Client: The target is the probable transcription termination protein NusA from Candidatus Aenigmatarchaeota archaeon.

Target sequence: MTIRLNTEAIRIVALFEQITGVAVKDCITDNDSVYFLVEPKKLGLAIGKGGVTIKTLKKMLGREIKVFEYADTPQGLIKNLIPQAREIKINNDQAEIQVNFKDRAAVIGRGGKNINMVKEFLYRMFKIKDIRLR

Starting minibinder: METLVEFDDEEEAFEFLESLIEELSKFNGINASKKTIKKGLPILRKMGTIDDNGHFIFTFSAIKKFIKFVLNQ

Folding the sequences together gives this model.
């Protein structure tokens, strides 16, 4: 499977990798935020002690930064993107994700921002076309 | 999985990469010369391909290797 990055994403990823030393698997941006998928087990390196590395990146990019670990399975990636996920069922190109009722608003995010980011990563990585919160 | 980087043409790719390297050089406190960047561009040109739509394509891996080469000069 081939992923294509635009020039803005290339610049952001190059700066991230230069500063953190951690390889980026994928990057999604919106007006306010940048979302990274990084190599497994490298999240601590990307954040840095006391969050200093991420703070430097926030200043350079002028955006909020969120970093998540990549996983080789849809279930693993969902769990990394949605720590609140309890049960995850994958059926062909659909994912059903069980979360506690109290957590649903946080998983969806303001204006659906968080769930849309999750949907986009899952489609790009695993061709998951539909996500249902239960 | 192979990550690709797409540009409209070769000239766009080279202008973008030159600008990016200048930015990265300033951040690291290194003053990468335009001469060094220009020496590396022919090598990078050989690593690119043209897709079915006429766009100039690199692997992201190739771009990262090029950037490291220029910054370490």
């Amino acid at each position: 499977m081939t992923i294509r990055l635009n020039t803005e994403a290339i610049r952001i990823v190059a700066l991230f990798e230069q500063i953190t030393g951690v390889a980026v698997k994928d990057c999604i941006t919106d007006n306010d935020s940048v979302y990274f998928l990084v190599e497994p087990k490298k999240l601590g390196l990307a954040i840095g002690k006391g969050g200093v590395t991420i703070k430097t990146l926030k200043k350079m990019l002028g955006r909020e930064i969120k970093v998540f670990e990549y996983a080789d399975t849809p279930q693993g990636l969902i769990k990394n993107l949605i720590p609140q996920a309890r049960e995850i069922k994958i059926n062909n190109d659909q994912a059903e994700i069980q979360v506690n009722f109290k957590d649903r608003a946080a998983v969806i995010g303001r204006g659906g921002k968080n769930i849309n980011m999750v949907k986009e990563f899952l489609y790009r990585m695993f061709k998951i076309k539909d996500i249902r919160l239960r | 999985m192979e990550t690709l980087v797409e540009f409209d043409d070769e000239e766009e790719a080279f202008e973008f990469l030159e600008s990016l390297i200048e930015e990265l050089s300033k951040f690291n406190g290194i003053n990468a010369s335009k001469k060094t960047i220009k020496k590396g561009l022919p090598i990078l040109r050989k690593m690119g391909t043209i897709d079915d739509n006429g766009h100039f394509i690199f692997t992201f891996s190739a771009i990262k290797k090029f950037i490291k080469f220029v910054l370490n000069q």

Consultant: Every structure and outcome here is a computed prediction, with no laboratory measurement behind it.

Client: Do E to Y at position 23 and L to F at position 24 impair this binder's binding to the target?

Consultant: Yes, predicted binding is impaired. Both mutations put aromatic rings on the binder's first helix. Neither version can be placed reliably on the target, so contacts cannot explain the loss. The starting design remains the baseline.

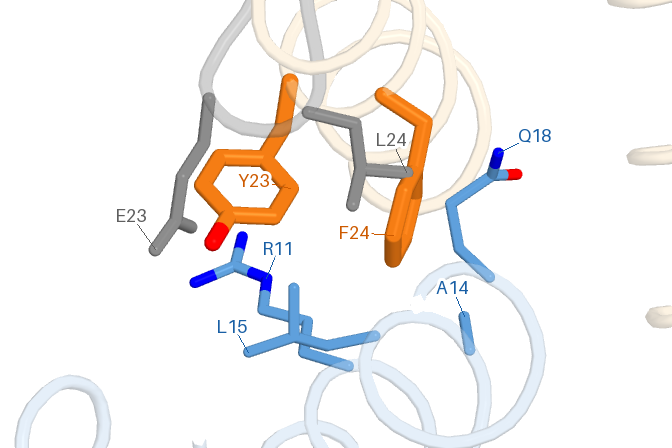
E to Y at position 23 and L to F at position 24, with old side chains gray, new ones orange, and target R11, A14, L15 and Q18 blue. Dashes in these pictures mark polar contacts in a single prediction; the text counts only contacts that most of the models share.

Client: Do E to K at position 2 and T to L at position 3 reduce binding?

Consultant: No, they greatly increase predicted binding. The binder now has a defined placement: in its first strand, K2 makes backbone hydrogen bonds with target M1 and I3 and rests against target T2, while L3 meets target I3 and L5. Strand pairing backed by a hydrophobic side chain plausibly anchors it. Both mutations enter the baseline.

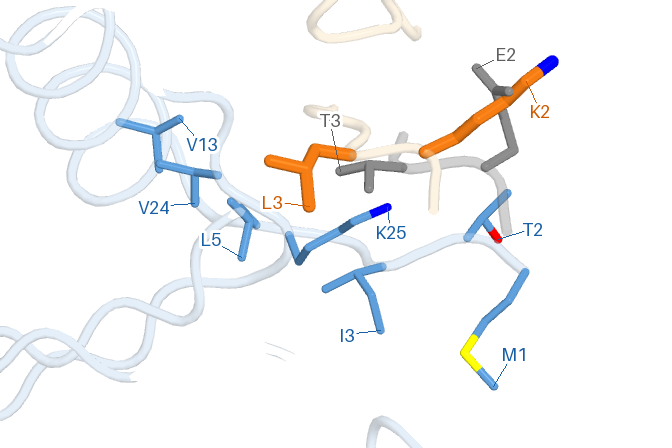
E to K at position 2 and T to L at position 3, with target residues including M1, T2, I3 and L5.

Client: With L to I at position 4 and I to P at position 67, does the binder bind more tightly than the baseline?

Consultant: No, binding is predicted to be weaker. Binder I4 keeps leucine's contact with target T2 and backbone bonds to target I3 and L5, and adds target R4. Binder I67 only grazes target A14 and Q18, and proline loses even that. A few contacts appear elsewhere, so the cost may lie in proline disrupting the third helix.

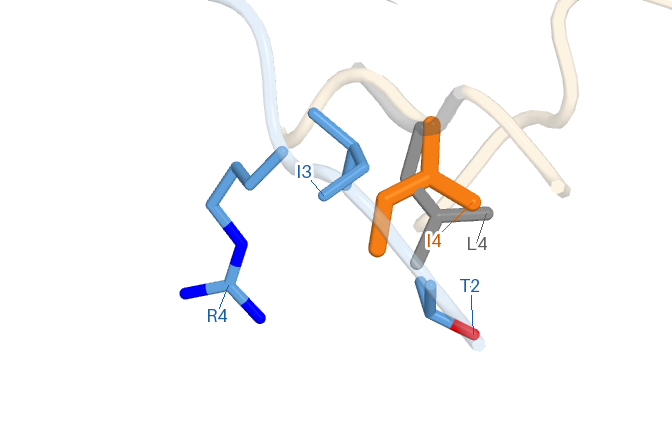
L to I at position 4, with target T2, I3 and R4.

Client: Is binding worse or better with L to V at position 4 and F to G at position 16?

Consultant: Much worse, as modelled. Valine preserves the strand pairing and also reaches target R4. In the first helix, however, binder F16 lies against target T7, I10 and R11, whereas glycine makes no lasting contact. Binder V5 and F7 lose target T7 too. Removing the ring, and perhaps loosening the helix, is the likelier cause.

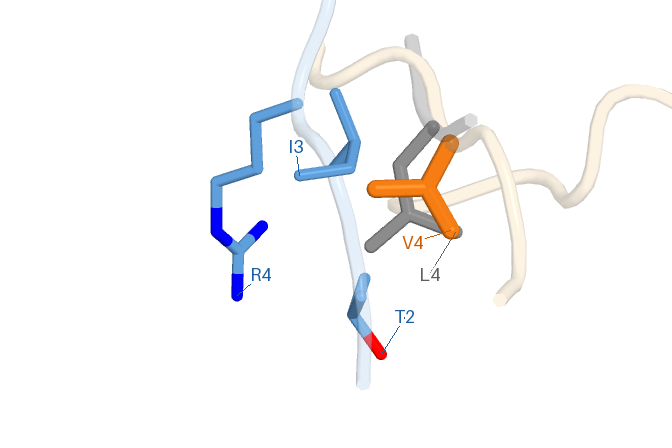
L to V at position 4, with target T2, I3 and R4.

Client: How do F to N at position 16 and I to M at position 67 affect recognition of the target?

Consultant: Predicted recognition suffers badly, and the binder no longer has a reliable placement. Small, polar asparagine is probably a poor substitute for a ring covering target T7, I10 and R11, although this round cannot separate its effect from that of methionine at the interface's edge.

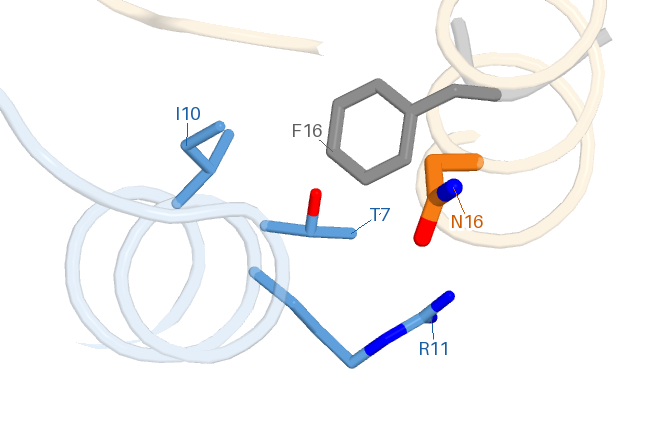
F to N at position 16, with target T7, I10 and R11.

Client: Do M to S at position 1 and L to I at position 4 raise, lower or preserve binding?

Consultant: They raise predicted binding. Binder M1 touches target M1, I3, K25 and M125; serine trades that packing for a hydrogen bond to the backbone of target K25. Binder I4 keeps the strand pairing and adds target R4, and its branched shape generally suits strands. Either mutation could be responsible, and both join the baseline.

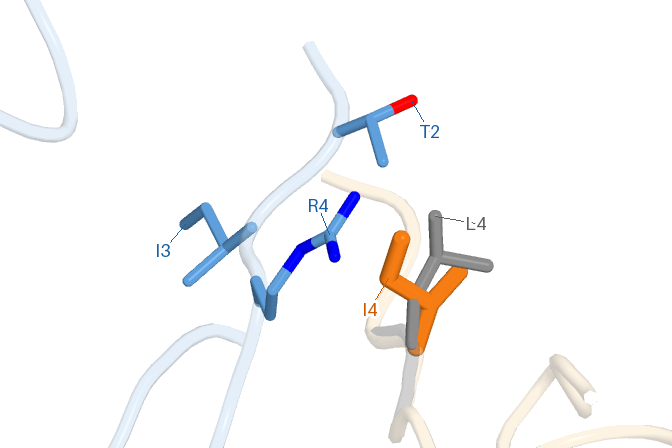
L to I at position 4, with target T2, I3 and R4.

Client: Does F to Y at both positions 56 and 60 impair binding?

Consultant: No, predicted binding is left intact. Position 56, in the third strand, has no stable target contact either way. At position 60, in the third helix, both rings cover target I10, V13, A14 and E17. Tyrosine adds a hydrogen bond to that glutamate without evident benefit, so the baseline stays.

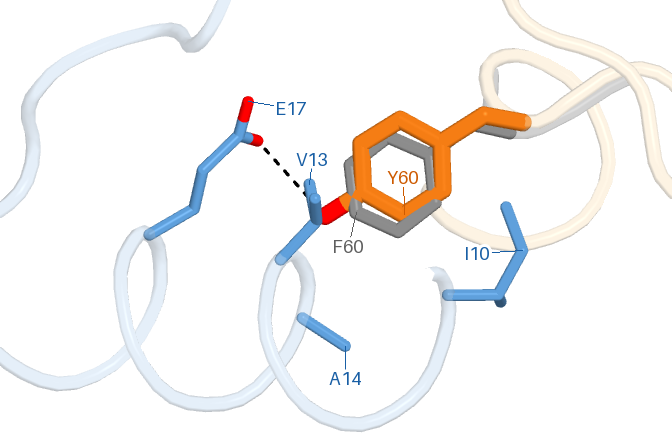
F to Y at position 60, with target I10, V13, A14 and E17.

Client: Do L to I at position 3 and K to E at position 64 reduce binding?

Consultant: Yes, they reduce it in the prediction. Isoleucine keeps leucine's contact with target L5 but loses target I3. Binder K64 forms a salt bridge with target E17, and glutamate instead brings two negative charges together. Poorer packing and repulsion may both contribute.

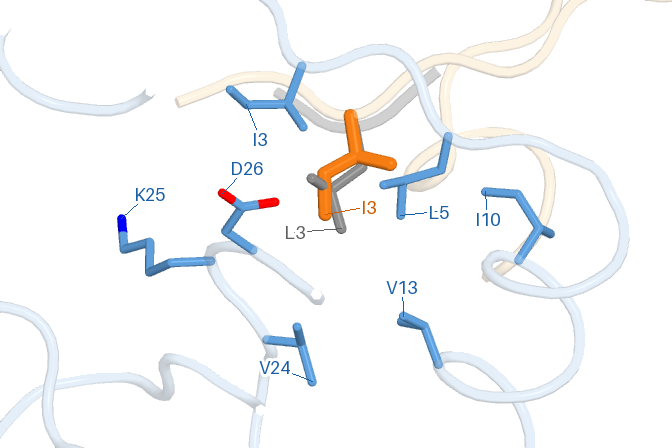
L to I at position 3, with target residues including I3, L5, I10 and V13.

Client: Does the variant with N to K at position 28 and I to K at position 43 bind more tightly?

Consultant: No, computed binding is essentially unchanged. Either residue at position 28 merely brushes target Q18, and position 43, in the second helix, makes no persistent contact. The new charges seem to find no partner, and neither is kept.

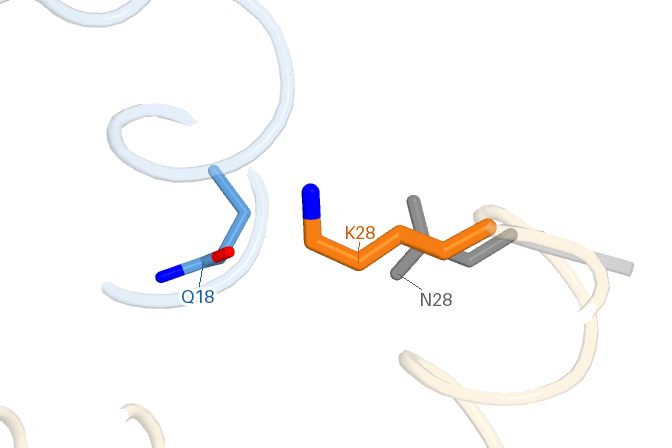
N to K at position 28, with target Q18.

Client: Is binding worse or better with V to T at position 5 and S to A at position 19?

Consultant: Neither; the prediction is about the same. Binder V5 touches target T7 and I10. Threonine, similar in shape, keeps the latter and hydrogen bonds to the backbone of target L5, perhaps an even exchange. Position 19 does not engage the target in either form. The baseline stands.

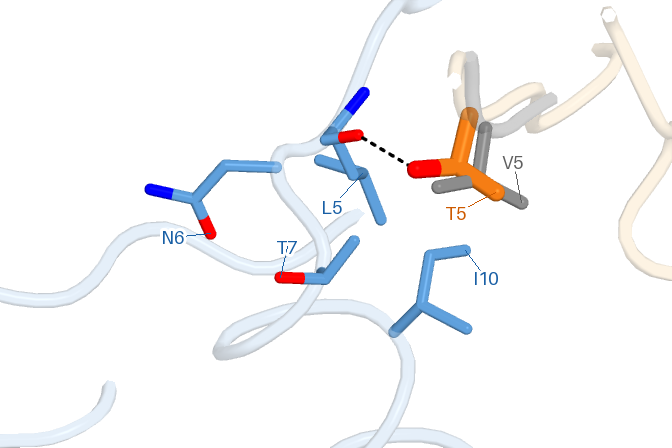
V to T at position 5, with target L5, N6, T7 and I10.

Client: What do F to D at position 16 and L to D at position 20 do to recognition?

Consultant: Modelled recognition suffers severely. Of the ring's contacts, binder D16 retains only a glancing touch on target T7. Binder L20 lies against target R11 and A14, while aspartate keeps only the arginine. Several contacts elsewhere go too. Neither aspartate forms a salt bridge with target R11, which suggests this patch wants hydrophobic cover despite its charge.

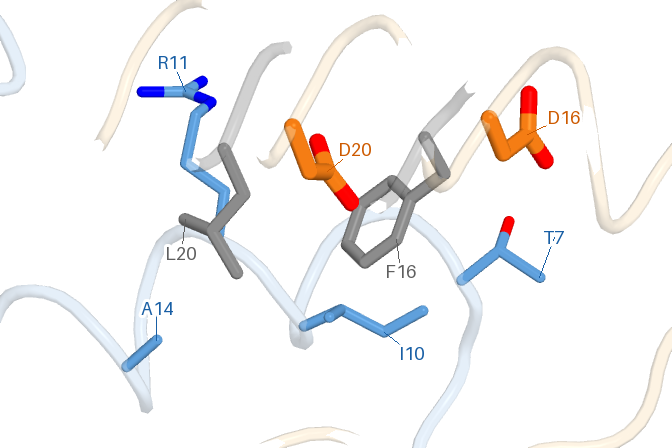
F to D at position 16 and L to D at position 20, with target T7, I10, R11 and A14.

Client: Tell me whether V to H at position 5 and F to L at position 27 raise, lower or preserve binding.

Consultant: They lower predicted binding. Histidine keeps valine's partners, adds target N6, and hydrogen bonds to target T7 and the L5 backbone, but binder F7 loses target T7. Binder L27 touches target I19 and M60 as phenylalanine does. The contacts do not clearly explain the loss, though the larger histidine may crowd its site.

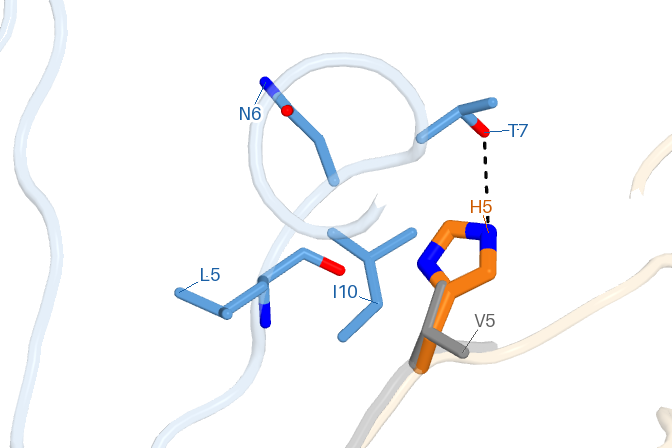
V to H at position 5, with target L5, N6, T7 and I10.

Client: Do F to V at position 16 and N to L at position 28 impair binding?

Consultant: Yes, binding is predicted to be heavily impaired. Binder L28 sits more fully against target Q18, but V16 reaches only target T7, giving up I10 and R11. Nearby packing shifts: binder F7 gains target I10, binder F60 loses it, and binder V5 loses target T7. Position 16 apparently needs size as well as hydrophobicity.

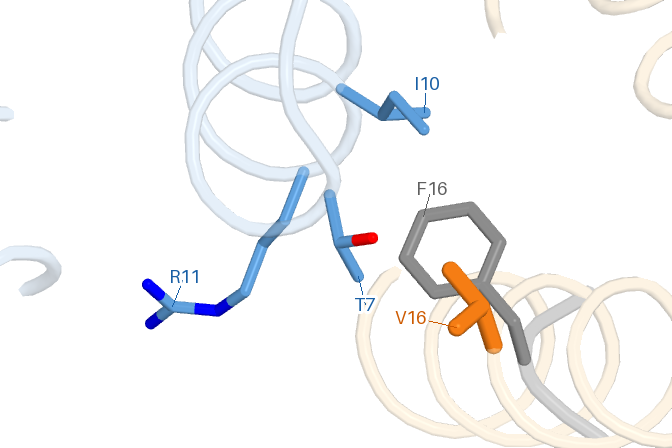
F to V at position 16, with target T7, I10 and R11.

Client: Do I to K at position 4 and L to F at position 20 reduce binding?

Consultant: Yes, expected binding falls sharply, and no dependable placement remains. Lysine would put a positive charge where isoleucine meets target R4, and phenylalanine may be too bulky for leucine's place against target R11 and A14. Both explanations are inferences from the baseline's contacts.

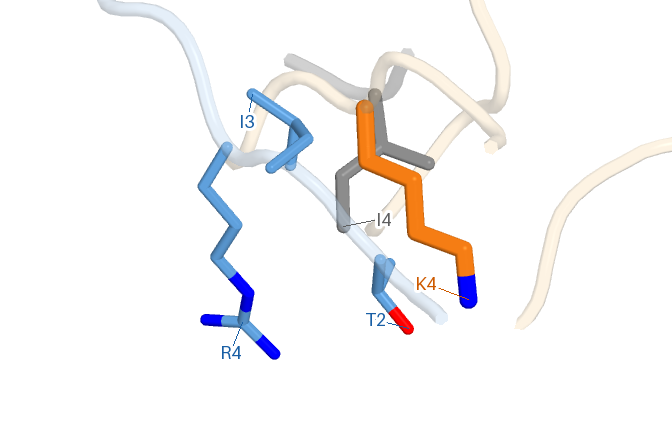
I to K at position 4, with target T2, I3 and R4.

Client: With K to E at position 2 and N to K at position 28, is binding tighter than the baseline's?

Consultant: No, predicted binding is essentially the same, so the baseline stays. Position 28 still just skims target Q18. Position 2 bonds to target M1 and I3 through its backbone, which probably explains why either charge serves. Since this restores the original glutamate, it hints that leucine at position 3 drives the gain in the second round.

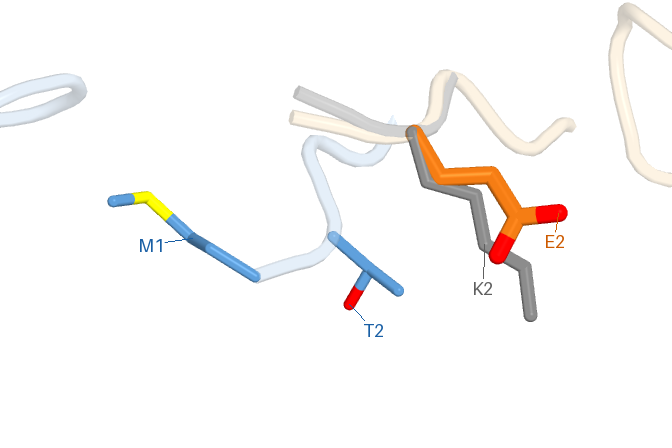
K to E at position 2, with target M1 and T2.

Client: Is binding worse or better with L to I at position 24 and F to L at position 27?

Consultant: Better, by the prediction. Binder position 24 shifts from target L15 and Q18 to A14 and Q18. Position 27 keeps target I19 but lets go of M60, and binder N28 gains a hydrogen bond to target Q18. The first helix may seat more comfortably, though neither mutation can be credited alone. Both enter the baseline.

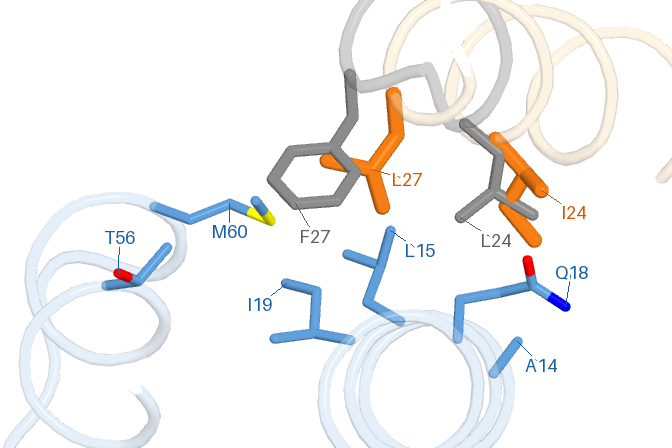
L to I at position 24 and F to L at position 27, with target residues including A14, L15, Q18, I19 and M60.

Client: How does recognition respond to K to R at position 26 and F to Y at position 60?

Consultant: Predicted recognition looks essentially the same. Position 26 has no sustained target contact with either side chain. Binder Y60 keeps the ring's packing and again hydrogen bonds to target E17 without a gain, possibly because that bond only replaces one with water. Neither mutation is kept.

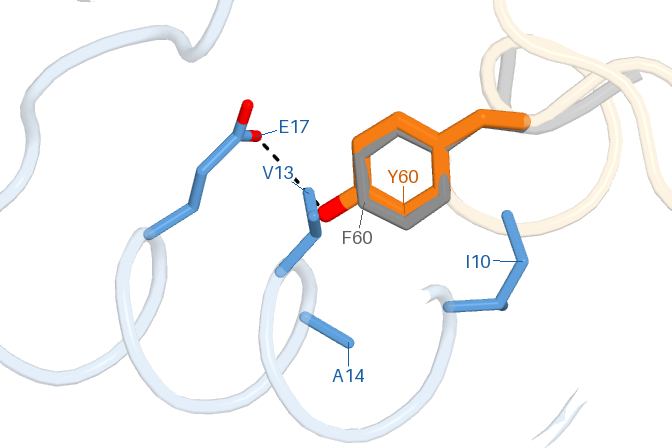
F to Y at position 60, with target I10, V13, A14 and E17.

Client: Which design is best overall?

Consultant: The baseline from round sixteen, which is predicted to bind far better than the start, with a confidently modelled interface. It carries M to S at position 1, E to K at position 2, T to L at position 3, L to I at positions 4 and 24, and F to L at position 27.

Its sequence: SKLIVEFDDEEEAFEFLESLIEEISKLNGINASKKTIKKGLPILRKMGTIDDNGHFIFTFSAIKKFIKFVLNQ

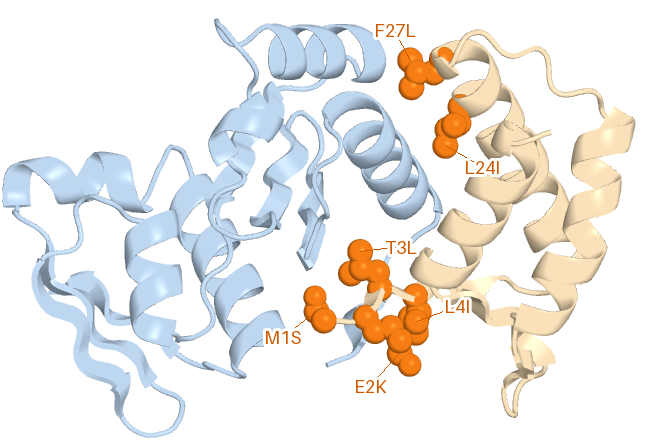
The whole final complex, with the target pale blue, the binder pale orange, and side chains that differ from the start as orange spheres.

Client: What does this target want from a binder?

Consultant: The predictions favor a binder strand paired with the target's N-terminal stretch through backbone bonds at positions 2 and 4. Position 2 accepts either charge. The favored strand has leucine at position 3 against target I3 and L5, isoleucine at position 4 against target T2 and R4, and a compact valine or threonine at position 5. On either side, binder S1 bonds to the backbone of target K25 and binder E6 forms a salt bridge with target R4.

They also favor hydrophobic cover along the target helix from T7 to I19: a large ring at binder position 16, aliphatic side chains at 20, 24 and 27, and phenylalanine or tyrosine at 60. Polar contacts border this patch, with binder E23 meeting target R11, binder K64 meeting target E17, and binder N28 meeting target Q18.

Because mutations come in pairs, individual blame is inferred, but every replacement of binder F16 accompanies a large predicted loss. The predictions also argue against aspartate or phenylalanine at position 20, histidine at 5, proline at 67, and like charges facing target R4 or E17. Changes away from the contact surface, or simply adding a hydrogen bond, should not be expected to strengthen binding.